Changing a nanobody against a Sphingomonas Nif11 family protein

The target was a Nif11 family protein from an unclassified Sphingomonas, possibly a single domain of it: MSLANALRFLEQLERDSVLRSELAQLAGTTDLSRVAGFASDHGFPCVAPELRQAWRKRRMLQAAVEHAARIQANKPIA

The starting nanobody, numbered sequentially along its chain, was: QVQLVESGGGLVQAGGSLRLSCAASGSLPIIFESGWYRQAPGKQRELVAAIDDEGSLTYADSVKGRFTLSRDNAKNTVYLQMNSLKPEDTAVYYCNVETLRPYWGQGTQVTVSS

Here is the predicted structure of the unmutated complex.
Amino acid sequence: MSLANALRFLEQLERDSVLRSELAQLAGTTDLSRVAGFASDHGFPCVAPELRQAWRKRRMLQAAVEHAARIQANKPIA
Amino acid sequence: QVQLVESGGGLVQAGGSLRLSCAASGSLPIIFESGWYRQAPGKQRELVAAIDDEGSLTYADSVKGRFTLSRDNAKNTVYLQMNSLKPEDTAVYYCNVETLRPYWGQGTQVTVSS
């Protein structure tokens, strides 16, 4: 179990549409323990707190990139 | 892809109530946080209410005690019950769902007349 595995899982989900679809069939839930179980079954052993922490790290980076792009498109958010 | 379907906005007199709904069309693989933001003309978008994956709620100070955010996990739907509405609540309200990336609704106008 590790934060690194959680980060790799989220990264894989971003570029693997089949994996995203399989995860979605678990009935799109806010229960991160079920998501961590799915990740662990797919070679990314982690626990729910690690997924949450990994998401926070990735979201901060993604928000910075999207903000820069939105400034250029003259839209503040959304 | 996923689209957020918003409903419940409109025109209401001060002191009145509205209930906003936001449902995802399609499957969302992971939901970390859901909520509502609003933007009045000439102002920055501000958080109104959010609920995270553990059920922890956050409200803007200006709406505490008047607005209630709830979530139906079985339907992947969030609701914003807005009571005791004031003209200052007039804004476009945007649903936000945080997954691997942020998703935003198209916005629904809420107008509170005095």

All structures and shifts in binding described here were computed predictions, and none was checked by experiment.

1. Changing P to Y at position 102, in CDR3, was predicted to weaken binding. The proline had made no lasting contact with the target, yet with tyrosine the model could not place the nanobody confidently. Proline restricts the backbone, so it may have helped by shaping the loop. The starting design remained the reference.

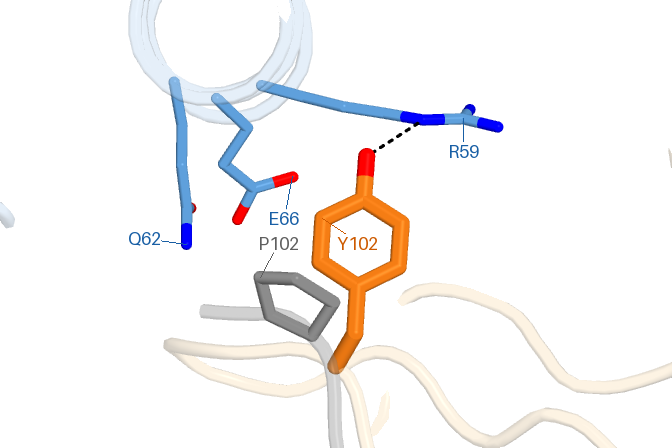
P to Y at position 102 near target R59, Q62 and E66, with the old side chain in gray, the new one in orange and target residues in blue. Dashes in these pictures mark polar contacts in a single prediction; the discussion ignores those that don't recur across predictions.

2. The variant with D to Y at position 53, in CDR2, ranked worse and was dropped. The aspartate had rested against target L32 and formed a salt bridge with target R52. Tyrosine removed the negative charge and added a bulky ring, either of which could explain why no reliable pose emerged.

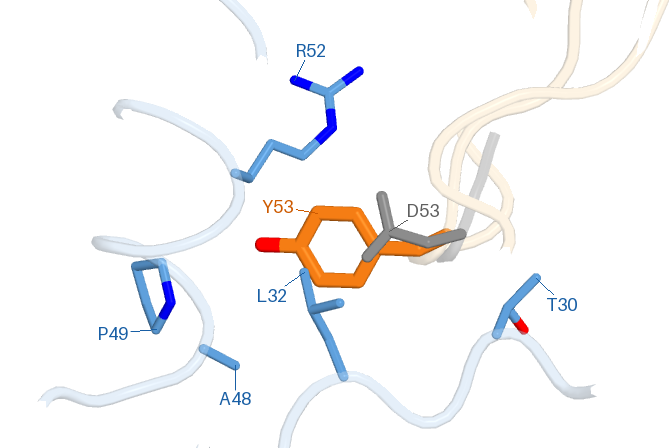
D to Y at position 53, with target T30, L32 and R52.

3. Pairing I to V at position 30 in CDR1 with E to Y at position 54 in CDR2 left the ranking about the same. The shorter V30 kept its contact with target V35 but no longer reached target L23. Y54 still lay against target R52, with a hydrogen bond in place of the glutamate's salt bridge, and binder F32 picked up target L10. Neither change was kept from this variant.

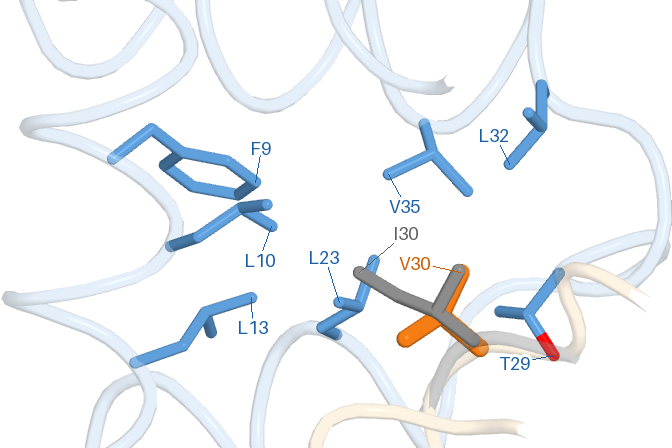
I to V at position 30, with target L23, L32 and V35.

4. I to P at position 31, in CDR1, made the nanobody less likely to bind, by the model. The isoleucine had leaned on T30 in a target loop, while the proline variant could not be positioned with confidence. Proline lacks a backbone NH and limits how the chain can bend, which may not have suited this stretch. It was discarded.

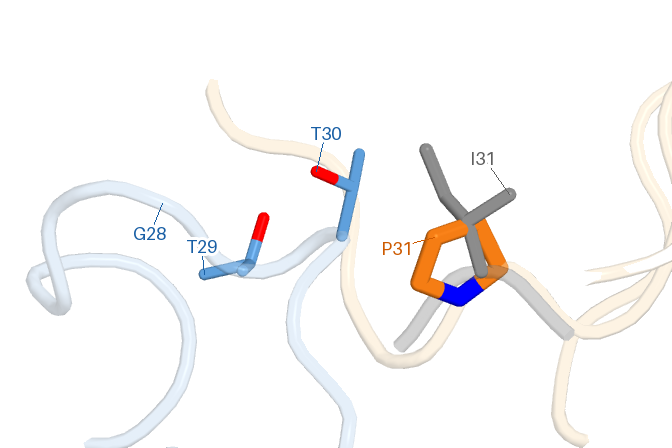
I to P at position 31, beside target G28, T29 and T30.

5. With I to L at position 30, predicted binding was essentially unchanged. Isoleucine had touched both L23 and V35 of the target, and leucine touched only V35. The contact with L23 therefore seemed dispensable at this position, but the swap offered no gain and the reference stayed as it was.

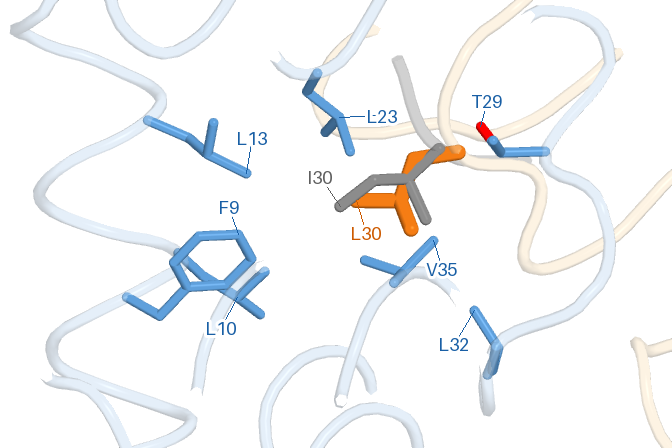
I to L at position 30, with target L23, L32 and V35.

6. On its own, I to V at position 30 was expected to enhance affinity, and this variant became the reference. Valine also kept target V35 and let go of target L23, but now the neighboring binder residue, I31, formed a backbone-to-backbone hydrogen bond with target T29. A smaller side chain may have let CDR1 settle against the target loop. The comparison with variant 3 suggested that tyrosine at position 54 had canceled the benefit there.

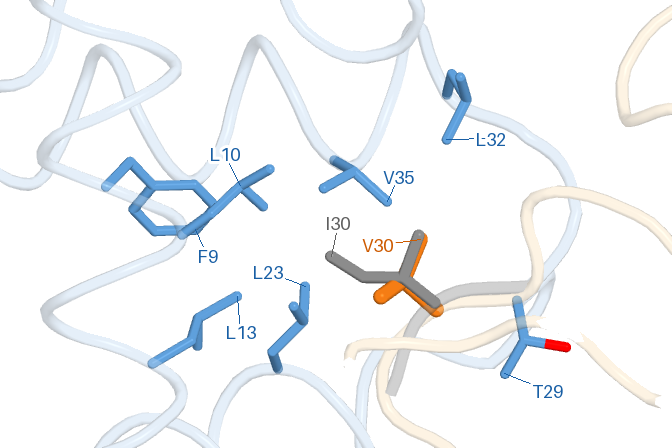
I to V at position 30, with target L23, T29 and V35.

7. E to I at position 33 in CDR1, together with D to Q at position 53, ranked far worse and was rejected. E33 had lain against target W55, and D53 had touched target L32 and paired with target R52. With both replaced, the model found no convincing arrangement of the complex. Removing acidic groups beside an arginine-rich helix was a plausible cause, though the blame could not be divided between the changes.

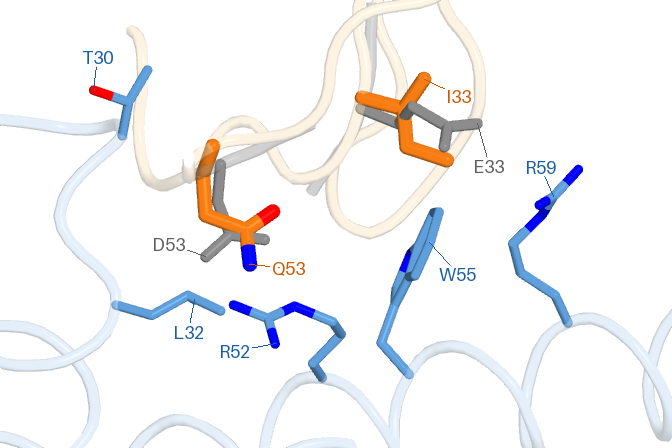
E to I at position 33 and D to Q at position 53, with target L32, R52, W55 and R59.

8. L to I at position 28, in CDR1, was predicted to strengthen binding and was carried forward. Both side chains only grazed target A24 and T29, and binder V30 lost its contact with target V35, so the contacts did not explain the gain. Isoleucine branches closer to the backbone than leucine and may have favored a more suitable loop shape.

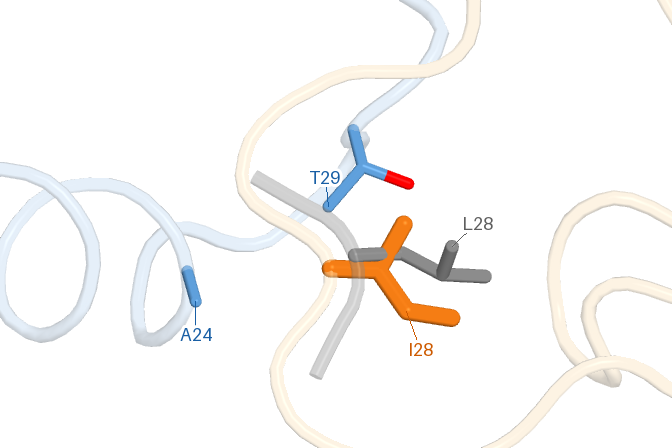
L to I at position 28, near target A24 and T29.

9. A variant combining L to V at position 100 and R to H at position 101, both in CDR3, ranked better and became the reference. L100 had touched target L13 and R20, whereas V100 touched L13 and E14. R101 had had no stable partner, but H101 lay against target E14 and R20 and hydrogen-bonded to the E14 backbone. A compact, largely neutral ring plausibly suited the space beside R20 better than another positive charge. Elsewhere, binder P29 gained target R20, V30 regained target V35, and D53 fitted more closely against target R52. This variant alone could not show which change mattered more.

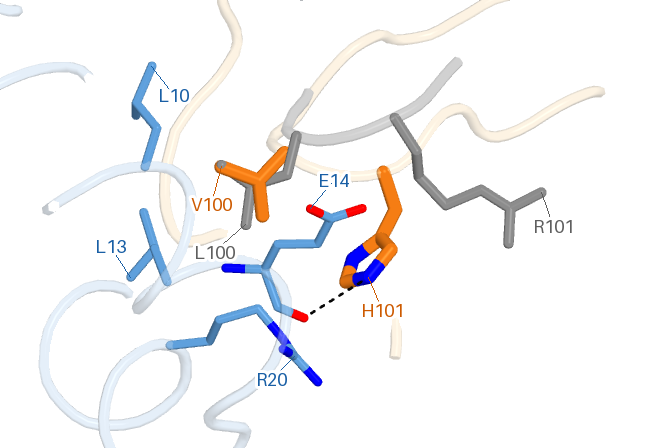
L to V at position 100 and R to H at position 101, with target L13, E14 and R20.

10. P to A at position 29, in CDR1, was expected to hurt, and the proline was retained. Alanine kept the proline's contacts with target R20 and L23 and even added A24. However, target T29 lost its side-chain contact with binder I31 and its hydrogen bond with framework residue N76, while binder D53 sat less snugly against target R52. The proline's rigidity had probably helped hold the surrounding residues in place.

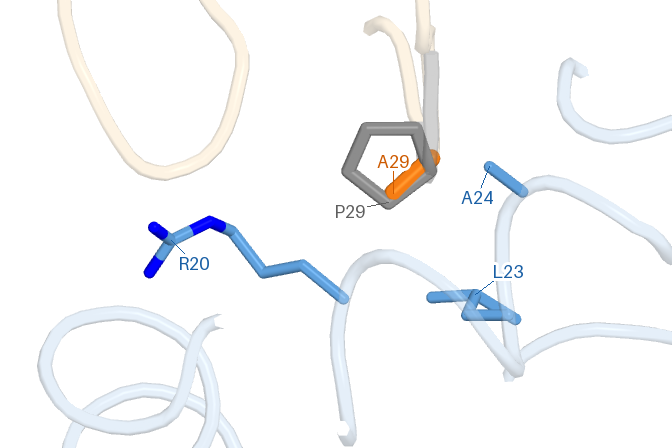
P to A at position 29, with target R20, L23 and A24.

11. Making I to L at position 28 along with I to V at position 31 left the nanobody much less likely to bind, by the model. In the reference, I28 now rested on target T29, and I31 covered target T29 and T30 while bonding to the T29 backbone. L28 and V31 only brushed this region. In CDR3, V100 traded target E14 for L10, and H101 lost its bond to the E14 backbone. A bond from the backbone of binder T99 to target W55 did not compensate, and both isoleucines stayed.

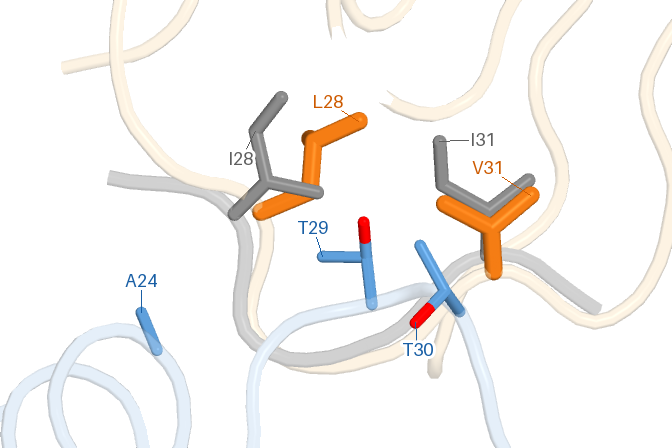
I to L at position 28 and I to V at position 31, with target A24, T29 and T30.

12. F to L at position 32 in CDR1, with T to S at position 99 in CDR3, was predicted to weaken binding sharply. F32 had spanned a hydrophobic patch formed by target L10, L32 and W55, and the smaller leucine missed L10. S99 made a backbone hydrogen bond to W55, which the threonine had scarcely touched. The pose shifted, giving salt bridges from binder E54 to target R56 and from binder E98 to target R59, but costing CDR1 contacts with target R20 and T29. The variant was dropped without showing which change was responsible.

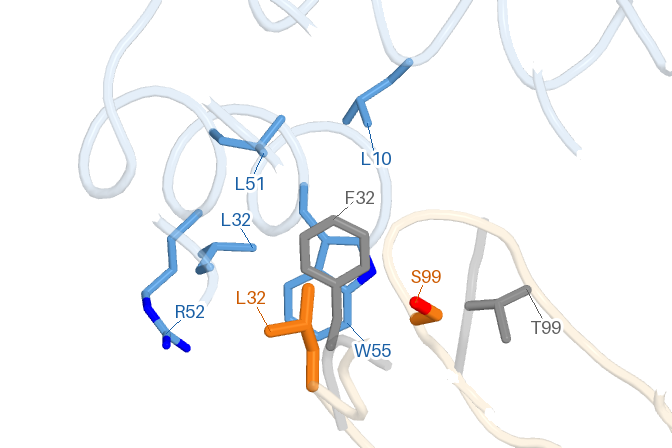
F to L at position 32 and T to S at position 99, with target L10, L32 and W55.

13. I to L at position 28, this time alone, ranked far worse and was not kept. Where isoleucine had sat against target T29, leucine only skimmed target A24. T29 also lost its side-chain contact with binder I31 and its hydrogen bond with N76. This agreed with variant 8 and suggested that I28 helped organize the contacts around the target loop. It also meant that the fall in variant 11 could not be pinned on valine at position 31.

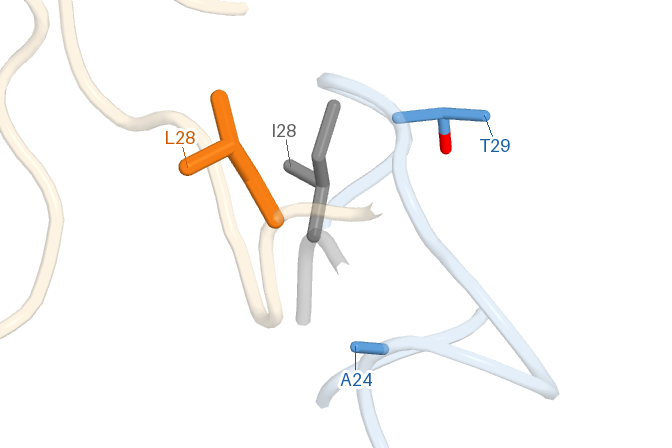
I to L at position 28, near target A24 and T29.

14. F to W at position 32 was expected to reduce affinity greatly. Phenylalanine had fitted among target L10, L32 and W55, but tryptophan gave no trustworthy pose. Its larger ring system may have been too much for that space, even though the surroundings were hydrophobic. The reference kept F32.

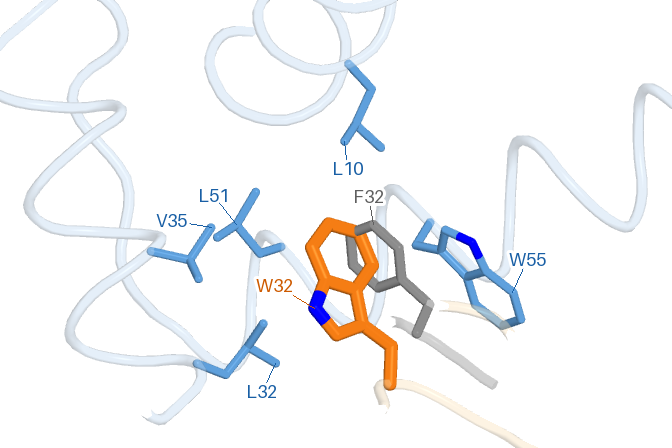
F to W at position 32, with target L10, L32, L51 and W55.

15. The model rated the variant with T to Y at position 99 much less likely to bind. Threonine had made only glancing contact with target W55, while tyrosine reached target R20 and bonded to W55 through its backbone. Meanwhile, binder P29 exchanged R20 for target A24, and both I28 and N76 lost their hold on target T29. The large ring appeared to compete with CDR1 for room beside R20, and the change was rejected.

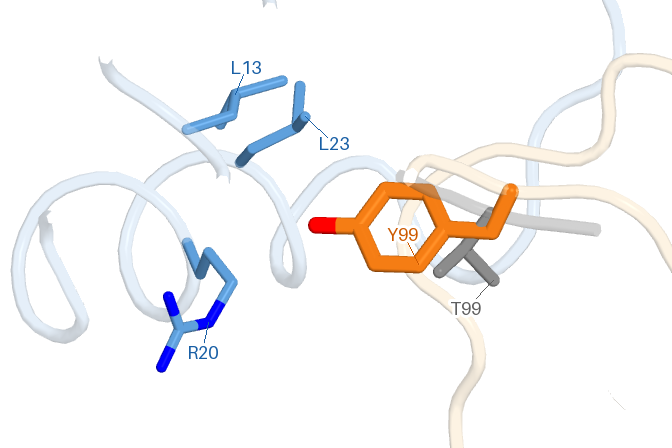
T to Y at position 99, with target L13, R20 and L23.

16. P to A at position 29, combined with D to T at position 52 in CDR2, ranked worse and was set aside. Alanine again added target A24 to the contacts with R20 and L23. D52 had formed a salt bridge with target R56, whereas the neutral threonine found no consistent partner, and binder D53 loosened against target R52. Since the alanine had already ranked worse by itself, the cost of the threonine was unclear.

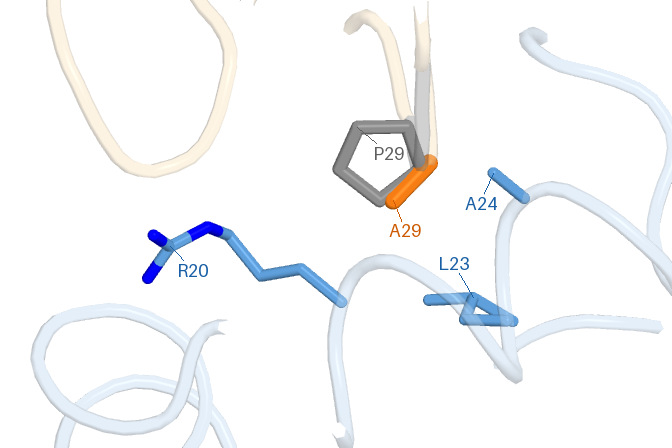
P to A at position 29, with target R20, L23 and A24.

17. V to L at position 100 was expected to hurt, so valine remained. Leucine kept target L13 but reached toward R20 in place of E14. Binder E98 gained a salt bridge with target R59 and H101 gained a hydrogen bond to target E14, yet P29 lost target R20, and I28 and I31 lost side-chain contact with target T29. As in variant 15, a larger CDR3 residue seemed to intrude on CDR1. This supported a contribution from valine to the gain in variant 9.

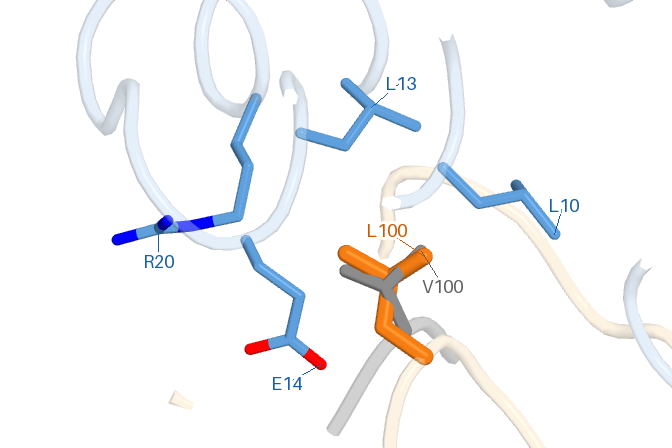
V to L at position 100, with target L13, E14 and R20.

18. P to F at position 29 was predicted to weaken binding substantially and was discarded. Like alanine, phenylalanine touched target R20, L23 and A24, and binder F32 additionally reached target L51. But I31 and N76 lost contacts with target T29, and H101 lost its bond to the backbone of target E14. Both a smaller and a larger residue had now ranked below proline, pointing to backbone shape as the likely reason, with bulk perhaps adding to the penalty.

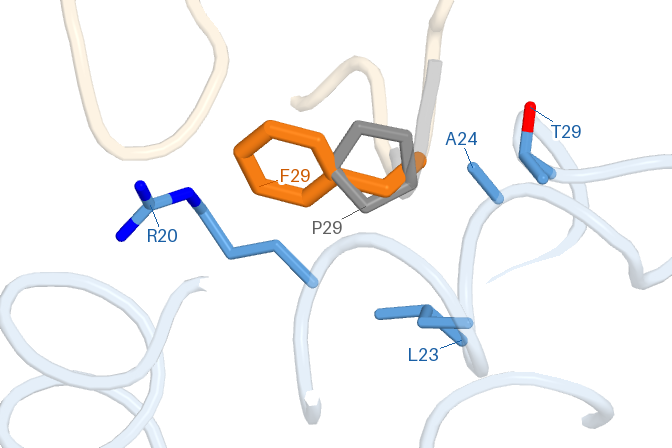
P to F at position 29, with target R20, L23, A24 and T29.

19. D to P at position 52 ranked worse, leaving the reference unchanged. The aspartate's salt bridge with target R56 disappeared, and proline made no persistent contact in its place. Binder D53 also loosened against target R52, and V100 lost target E14. The missing charge was a likely cause, although proline may also have distorted CDR2.

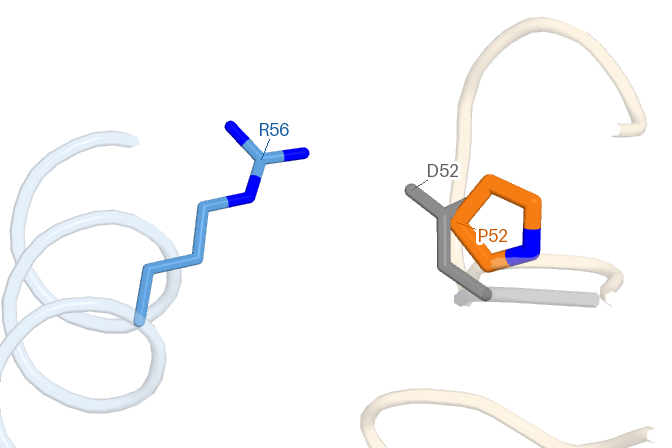
D to P at position 52, with target R56.

The best design overall was variant 9, which ranked far better than the start and had a confidently predicted interface. It carried L to I at position 28, I to V at position 30, L to V at position 100 and R to H at position 101.

Its sequence was: QVQLVESGGGLVQAGGSLRLSCAASGSIPVIFESGWYRQAPGKQRELVAAIDDEGSLTYADSVKGRFTLSRDNAKNTVYLQMNSLKPEDTAVYYCNVETVHPYWGQGTQVTVSS

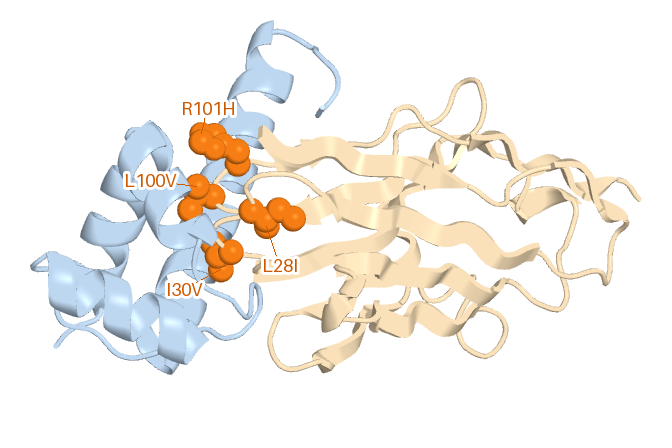
The whole final complex, with the target in pale blue, the binder in pale orange and the side chains that differ from the start as orange spheres.

For this target, the predictions favored a closely fitted, hydrophobic CDR1. Isoleucine at binder position 28 rested on target T29, proline at 29 met target R20 and L23, and a small valine at 30 touched target V35. Isoleucine at 31 lay along target T29 and T30 and bonded to the T29 backbone, while framework N76 also hydrogen-bonded to that residue. Phenylalanine at 32 appeared to be the size that suited the patch formed by target L10, L32 and W55.

Facing the target's arginine-rich helix, the model favored keeping acidic side chains. Binder E33 paired with target R59, D52 with R56, and D53 and E54 with R52, while E33 and E98 also lay against target W55. In CDR3 it preferred compact residues: threonine at 99, valine at 100 against target L13 and E14, and histidine at 101 against target E14 and R20, although the histidine was never tested alone.

The predictions argued against leucine at 28, proline at 31, tryptophan at 32, replacing the prolines at 29 and 102, removing the CDR2 aspartates, and adding bulk at 99 or 100. Extra contacts were often a poor bargain, because variants that gained them while loosening the binder's hold on target T29 consistently ranked worse.